Engineer: The target is a fimbrial protein from Enterobacterales: MLRRMVRCVGVALGLSLATDAAAAPYTTTTTITATIVASSCVGEVLTTGAEGRQAGAVGTVDFGVINPKTRSAPARTFSLRLSETVGGETGCGAFEAYGRQYPAAILTFGDEGLAQLDENGVILRHDDGSDARLRVRVSPLNAEGDFITTGGPGYVTASNTQIAYPIDFARKGLFDFQATLSQWDGVKSGLFSGALTVTVVYR

The starting nanobody, numbered sequentially like the target, is: QVQLVESGGGLVQAGGSLRLSCAASGSISSLAIRGWYRQAPGKQRELVAAIFPDGYTMYADSVKGRFTLSRDNAKNTVYLQMNSLKPEDTAVYYCNVHGSRQYWGQGTQVTVSS

Computed backbone of the complex, before any changes:
């Protein structure tokens, strides 16, 4: 009798856990897709999520539940990785292919035809395609001397889409980024998502 | 080692022009990327323009259409032609060579008065 009552009480106590889960205001997901052009190297997006490290041609940067009252969220990191083979060691020798040396990898962010960026960063949208106002700022995390950027506010925008990584760095095959949420004023509730295409060209 | 010497800075009225030069001494890698950075007081140093060995150029959005980066390989020199100058272009301009390591000039002051 007491054990059956405990099971029934356990179901009633599950009510408090459900109320805590029901209080979550927002979920934001940014999908990063790496595209490799004119290379023998494999490109992958490395992210860290609730299930540990993830790797693949498409990576998800997940900010989880955000609190609009604090107007902040923890930054996230992700990496682009080049390797010679799927699942192989990090590093890419394509910079010395066909008897030619390439001085850099140029990473171009965004797909102009998909309107992924504006002047404030990666655009986040609701499921219906409407602008959620919230933006993701993506900026390089590698040492300042390891890359060349077109300037601007320190993160990628529709007018500042390129980062060049000279050969001594680029051949190591690991490009680190920070992603932060910004533009909190007037943010609508709901599920937010965005996408960011990255194209690697050896130059 | 490589030494970089900038010249051509100075004071100019808004709308005016300046031409910066950066002469390099020593051996520069055929894969080196050459360019100009600038730093205004209280701001971080930023790229102005970079030129790749094959002639490809990158410009900061704030200077596109107004500044032109070029080079003379025979003189081992890069040039920055700055037209339609604005007060926000006021900064110390640094020549840069980015090869296996980076080399920097000492900087030249550009001041644009309104």
């Amino acid at each position: 009798m007491l054990r059956r009552m405990v099971r029934c009480v356990g179901v009633a106590l599950g009510l408090s856990l459900a109320t805590d889960a029901a209080a979550a205001p927002y979920t934001t997901t940014t999908t990063i897709t790496a595209t490799i052009v004119a290379s023998s190297c494999v490109g992958e997006v490395l992210t860290t999520g609730a299930e540990g490290r993830q790797a693949g041609a498409v990576g998800t940067v997940d900010f989880g539940v955000i609190n609009p009252k604090t107007r902040s969220a923890p930054a996230r990191t992700f990496s682009l990785r080049l390797s010679e083979t799927v699942g192989g060691e990090t590093g890419c020798g394509a910079f010395e292919a066909y008897g030619r040396q390439y001085p850099a990898a140029i990473l171009t962010f965004g797909d102009e035809g998909l309107a992924q960026l504006d002047e404030n960063g990666v655009i986040l949208r609701h499921d219906d395609g409407s602008d959620a106002r919230l933006r993701v700022r993506v900026s390089p995390l590698n040492a300042e001397g390891d890359f060349i950027t077109t300037g601007g506010p320190g993160y990628v925008t529709a007018s500042n889409t390129q980062i060049a990584y000279p050969i001594d760095f680029a051949r190591k095959g690991l490009f680190d980024f920070q992603a932060t949420l910004s533009q909190w004023d007037g943010v609508k509730s709901g599920l937010f998502s965005g996408a960011l295409t990255v194209t690697v060209v050896y130059r | 080692q490589v030494q970089l010497v900038e010249s051509g800075g100075g004071l100019v009225q808004a709308g005016g022009s300046l031409r910066l030069s950066c002469a390099a001494s020593g051996s520069i890698s055929s894969l080196a990327i050459r360019g100009w950075y600038r730093q205004a007081p209280g701001k971080q140093r930023e790229l102005v323009a970079a030129i790749f060995p094959d002639g490809y150029t990158m410009y900061a959005d704030s200077v596109k259409g107004r500044f032109t980066l070029s080079r003379d390989n025979a003189k081992n020199t890069v040039y920055l032609q700055m037209n339609s100058l604005k007060p926000e272009d006021t900064a110390v301009y640094y020549c840069n060579v980015h090869g296996s390591r980076q080399y920097w000039g000492q900087g030249t002051q550009v001041t644009v008065s309104s």

Analyst: Every structure and binding outcome here is a computer prediction, not a measurement.

Engineer: What does G55D do?

Analyst: The design ranks about level with the start, which remains the incumbent. Neither glycine nor aspartate at this CDR2 position makes lasting contact with the target, so the added charge appears to have no partner.

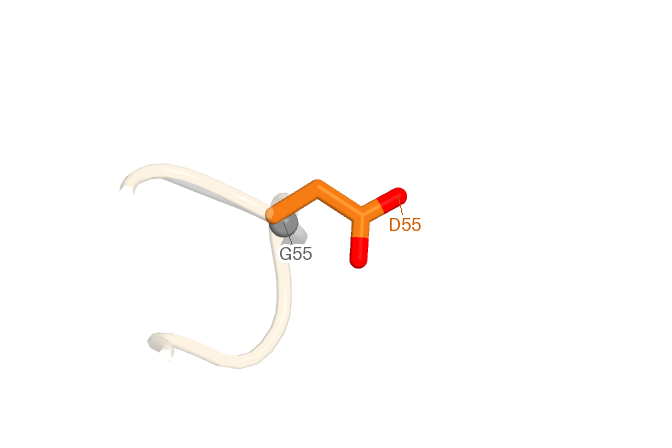
G55D, with no target residue near enough to draw; close-ups show old side chains in gray, new ones in orange and target residues in blue. Throughout, dashed lines are the polar contacts of just the one model drawn; some don't hold up in repeat predictions, and the text doesn't count them.

Engineer: And L31I+Q102T?

Analyst: Computed binding goes down. In the incumbent, CDR1's Leu31 rests against target Gln101 and Pro103, while CDR3's Gln102 hydrogen-bonds to the backbone of target Gly145. Isoleucine branches earlier and threonine is shorter, so either might miss its partners, but the variant has no reliable pose to check.

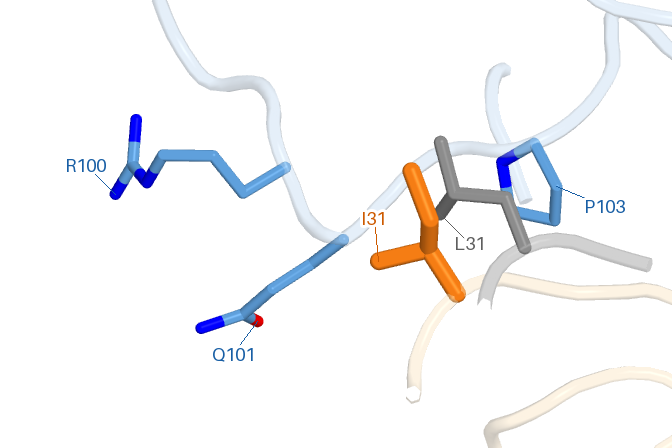
L31I beside target Arg100, Gln101 and Pro103.

Engineer: What about F52N+Y56W in CDR2?

Analyst: It ranks far lower. Both original rings lie against target Ile106 and Arg203, and Tyr56 hydrogen-bonds to target Gln162. The new placement is uncertain, but asparagine offers little nonpolar surface, and tryptophan is bulkier and lacks the hydroxyl.

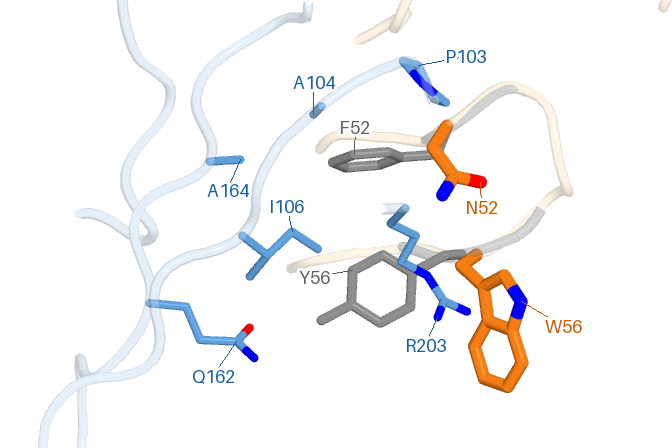
F52N+Y56W overlaid on the earlier pose, near target Ile106, Gln162 and Arg203.

Engineer: How does Y59N fare?

Analyst: The predicted effect is positive, making this the incumbent. Tyrosine and asparagine alike only graze target Thr150 from this CDR2 position, so the contacts leave the gain unexplained.

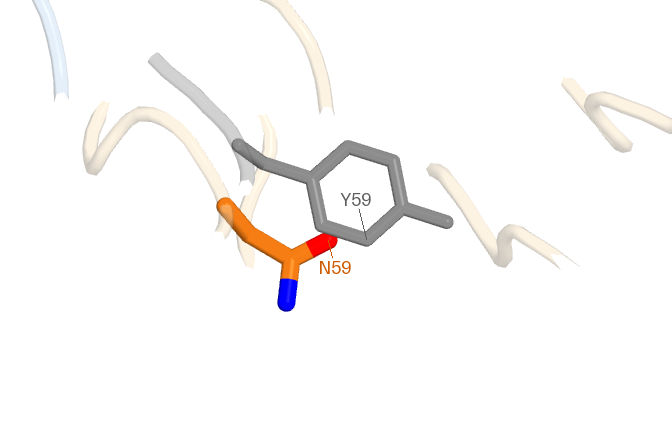
Y59N, with no target residue close enough to show.

Engineer: Suppose we add I33L+N59Y+Q102H.

Analyst: Computed binding drops sharply, and no dependable pose emerges. CDR1's Ile33 sits against target Pro103 and Ile148, a fit that leucine's different branching may disturb. N59Y also undoes the previous gain, while binder Gln102 has no steady contact to lose in this incumbent.

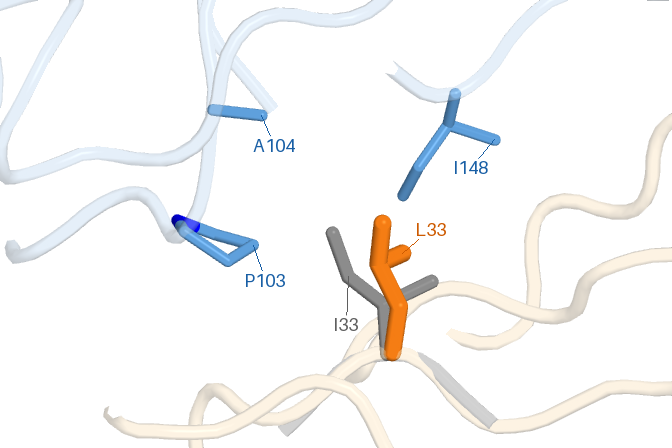
I33L overlaid on the earlier pose, near target Pro103, Ala104 and Ile148.

Engineer: What happens with D54E+Y56E+M58V?

Analyst: The predicted effect is strongly negative. In CDR2, Asp54 forms a salt bridge with target Arg203, and Met58 covers target Ile148, Gln162 and Ala164. The design lengthens that acid, swaps the Tyr56 ring for a charge and shortens residue 58. Without a trustworthy pose, I cannot separate their effects.

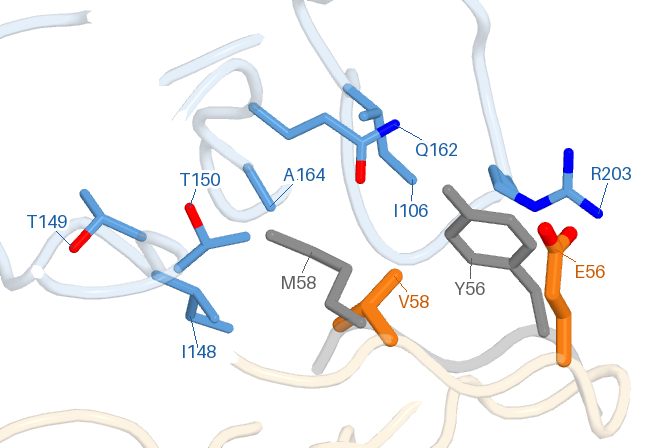
Y56E and M58V overlaid on the earlier pose, near target Ile106, Ile148, Gln162, Ala164 and Arg203.

Engineer: And L31N+G99R?

Analyst: This design ranks higher and becomes the incumbent. Asn31 only brushes target Gln101 and Pro103, where leucine packed, but CDR3's Arg99 hydrogen-bonds to that glutamine, whereas glycine had no steady contact. Binder Phe52 also gains target Ala164, and binder Asp61 makes a backbone hydrogen bond with target Thr150. Arginine's reach may help, though neither mutation is tested alone.

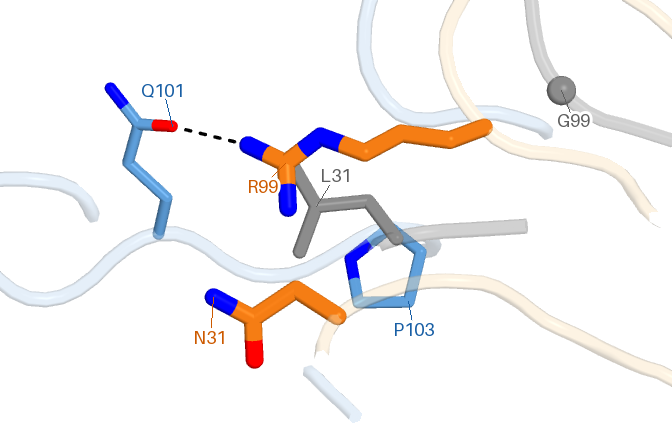
L31N+G99R beside target Gln101 and Pro103.

Engineer: What comes of D54R+R99K?

Analyst: Computed binding falls steeply. Binder residue 54 turns from an acid paired with target Arg203 into a like charge, which probably repels it. The shorter Lys99 might also miss the hydrogen bond to target Gln101. Both are inferences, as the pose is unresolved.

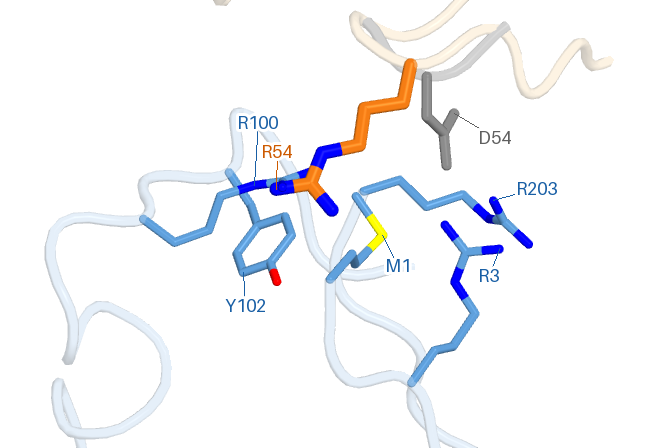
D54R overlaid on the earlier pose, near target Arg3, Arg100 and Arg203.

Engineer: How about F52K+Y56F+H98S?

Analyst: It ranks much lower, with no credible pose. Lys52 would put a positive charge where phenylalanine meets target Ile106, Ala164 and Arg203. Phe56 cannot hydrogen-bond to target Gln162, and CDR3's Ser98 lacks the ring that lay against target Pro166. Any of these could contribute.

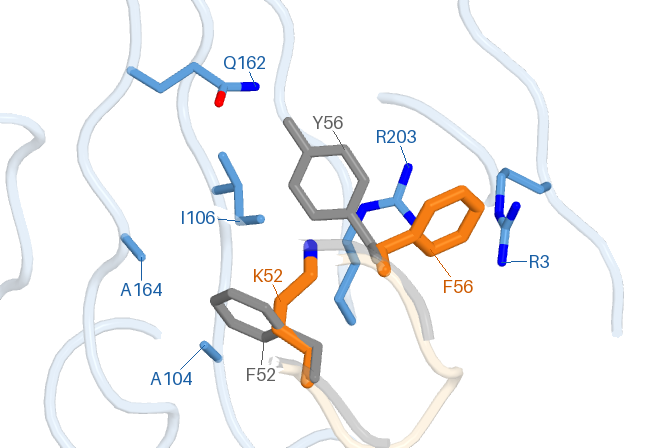
F52K and Y56F overlaid on the earlier pose, near target Ile106, Gln162, Ala164 and Arg203.

Engineer: And three neighbors together, F52Q+P53V+D54E?

Analyst: The predicted effect is large and negative. This CDR2 stretch supplies the Phe52 ring, Pro53's contact with target Pro103 and the salt bridge to target Arg203. A polar amide, a looser backbone and a longer acid could each upset it, and the variant cannot be placed with confidence.

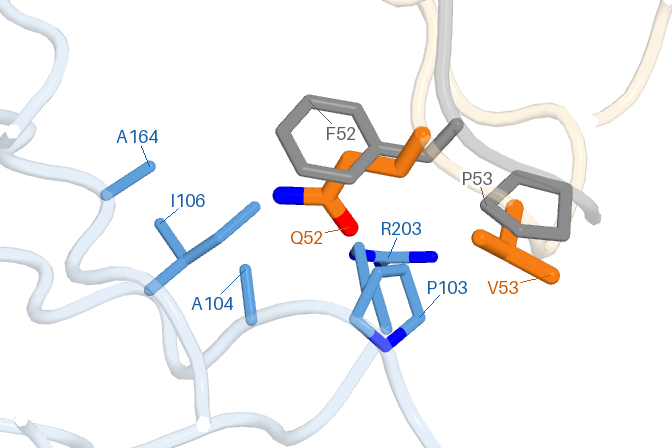
F52Q and P53V overlaid on the earlier pose, near target Pro103, Ile106, Ala164 and Arg203.

Engineer: Where does D54E+Y56M+R99Y land?

Analyst: It ranks far below the incumbent, again without a settled pose. The mutations alter the binder's polar links to target Arg203, Gln162 and Gln101, respectively. Methionine might keep some packing on target Ile106, but cannot replace tyrosine's hydroxyl.

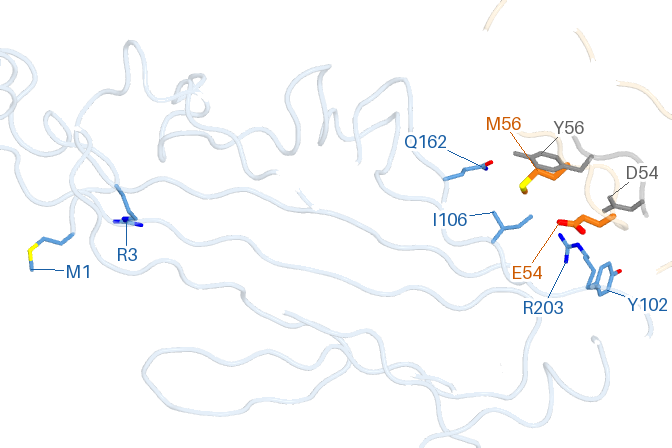
D54E and Y56M near target Ile106, Gln162 and Arg203.

Engineer: What does D54E do alone?

Analyst: Computed binding goes down heavily, and the pose becomes unreliable. Glutamate keeps the charge and adds just one methylene, so the salt bridge with target Arg203 seems to depend on aspartate's exact reach. This mutation could suffice to explain the earlier losses that include it, so those say little about their other mutations.

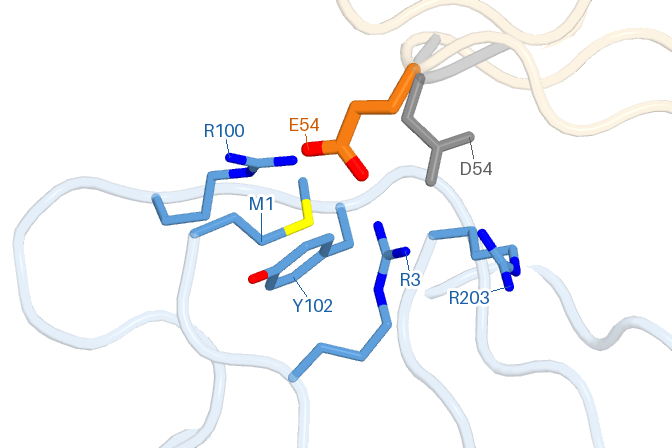
D54E overlaid on the earlier pose, near target Arg3, Tyr102 and Arg203.

Engineer: What about I33K+Y56V?

Analyst: That design ranks far lower. Lysine would bring a charge to the nonpolar patch of target Pro103 and Ile148. Valine is probably too short to stand in for Tyr56 at target Ile106 and Arg203, and has no hydroxyl for Gln162. There is no firm pose to confirm either idea.

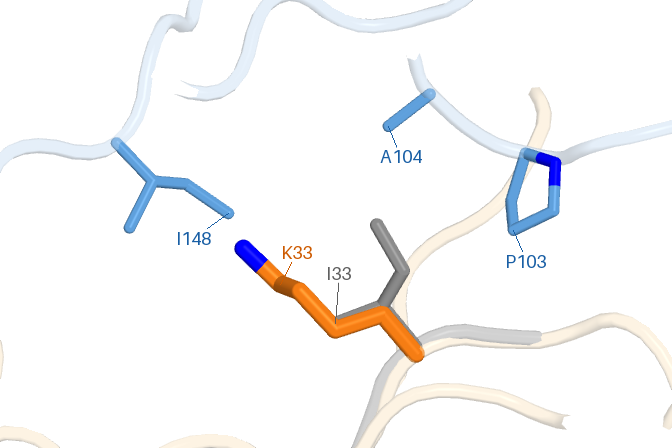
I33K overlaid on the earlier pose, near target Pro103, Ala104 and Ile148.

Engineer: And F52I by itself?

Analyst: The predicted effect is strongly negative. Ile52 still meets target Ile106 and Arg203, but trades Ala164 for Ala104. Binder Tyr56 loses target Ile106 and binder Met58 loses target Ile148, despite gains around binder His98. I infer that the flat ring supports the surrounding CDR2 packing in a way a branched chain cannot.

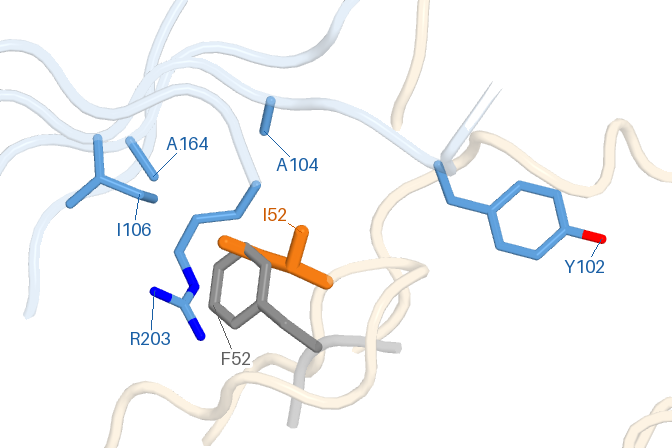
F52I among target Ala104, Ile106, Ala164 and Arg203.

Engineer: How does S30N+N31L+P53G do?

Analyst: Computed binding goes up, and this design takes over as incumbent. In CDR1, Asn30 hydrogen-bonds to target Gln101, where serine had no steady contact, and the restored Leu31 nestles against target Gln101, Tyr102, Pro103 and Ile167. Gly53 gives up proline's contact with target Pro103 but forms a backbone-to-backbone hydrogen bond with target Arg203, plausibly because glycine has the backbone NH that proline lacks. Binder Asp61's bond is lost. No one mutation can take the credit.

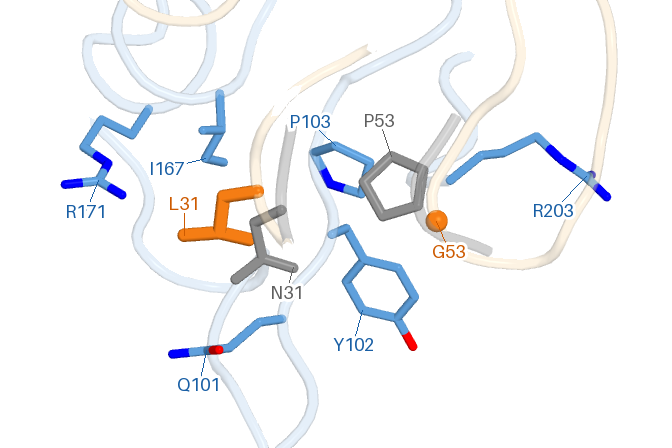
N31L and P53G, with the old binder overlaid on the new pose, near target Gln101, Tyr102, Pro103, Ile167 and Arg203.

Engineer: What is the result of L31G+F52L?

Analyst: It ranks much lower. With no side chain, Gly31 merely skims the target around Pro103 and Ile167. Leu52 keeps target Ala104, Ile106 and Arg203 but misses Ala164, as isoleucine did. Thinner packing at both sites is a likely cause.

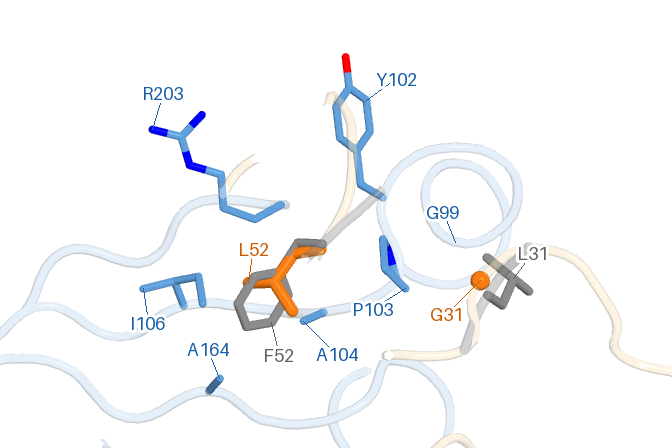
L31G+F52L near target Tyr102, Pro103, Ile106, Ala164 and Arg203.

Engineer: And L31M+I33V?

Analyst: The predicted effect is neutral, so the incumbent stays. Met31 keeps target Gln101, Tyr102 and Ile167, exchanging Pro103 for Glu96. Val33 keeps target Ile148 and takes up Pro103 instead of Pro166. Together, these nonpolar replacements seem to cover the surface comparably.

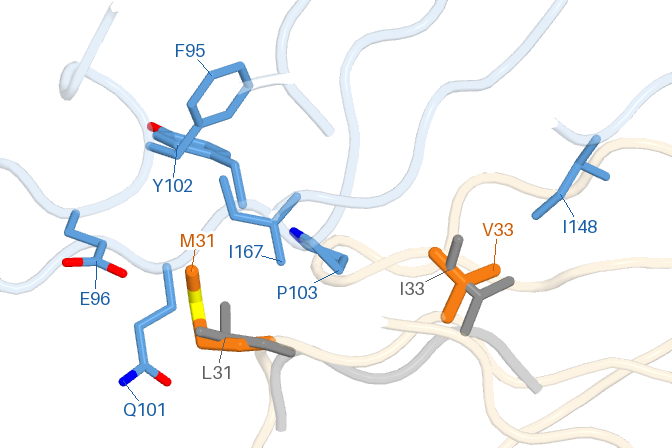
L31M+I33V near target Glu96, Gln101, Tyr102, Pro103, Ile148 and Ile167.

Engineer: Which design is best overall?

Analyst: The one carrying S30N+P53G+Y59N+G99R, which ranks far higher than the start and has a confidently predicted interface: QVQLVESGGGLVQAGGSLRLSCAASGSISNLAIRGWYRQAPGKQRELVAAIFGDGYTMNADSVKGRFTLSRDNAKNTVYLQMNSLKPEDTAVYYCNVHRSRQYWGQGTQVTVSS

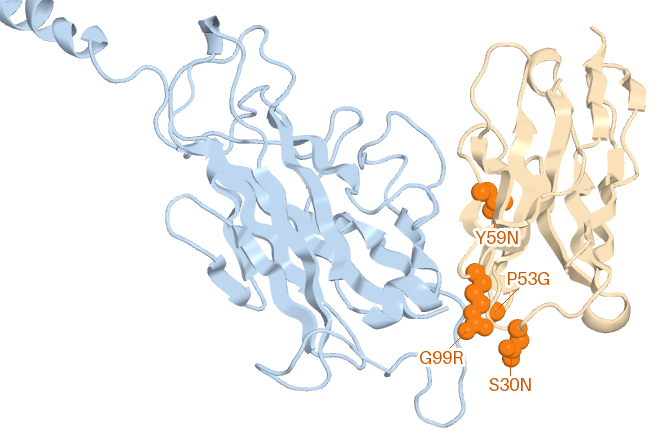
The final complex, with the target pale blue, the binder pale orange and side chains that differ from the start as orange spheres.

Engineer: What does this target want from a binder?

Analyst: The predictions favor a closely fitted CDR2 around target Ile106 and Arg203. The firmest evidence is for Phe52's aromatic ring and Asp54's short acid, since a conservative mutation at either causes a large loss. Tyr56 adds packing and a hydrogen bond to target Gln162, and Met58 covers target Ile148 through a long nonpolar chain, though neither is changed alone. Gly53 offers a backbone bond, and Asn59 is favored for unclear reasons.

In CDR1, the predictions favor nonpolar side chains at 31 and 33 for the surface around target Pro103, Ile148 and Ile167, with Asn30 bonding to target Gln101. In the final CDR3, His98 packs against target Ile148 and Pro166 and bonds to the Gly145 backbone, while Arg99 forms a salt bridge with target Asp168, despite lying near the like-charged Arg171.

They argue against lengthening or reversing the charge of binder residue 54, removing the ring at 52 and, less certainly, replacing Tyr56 or putting a charge at 33.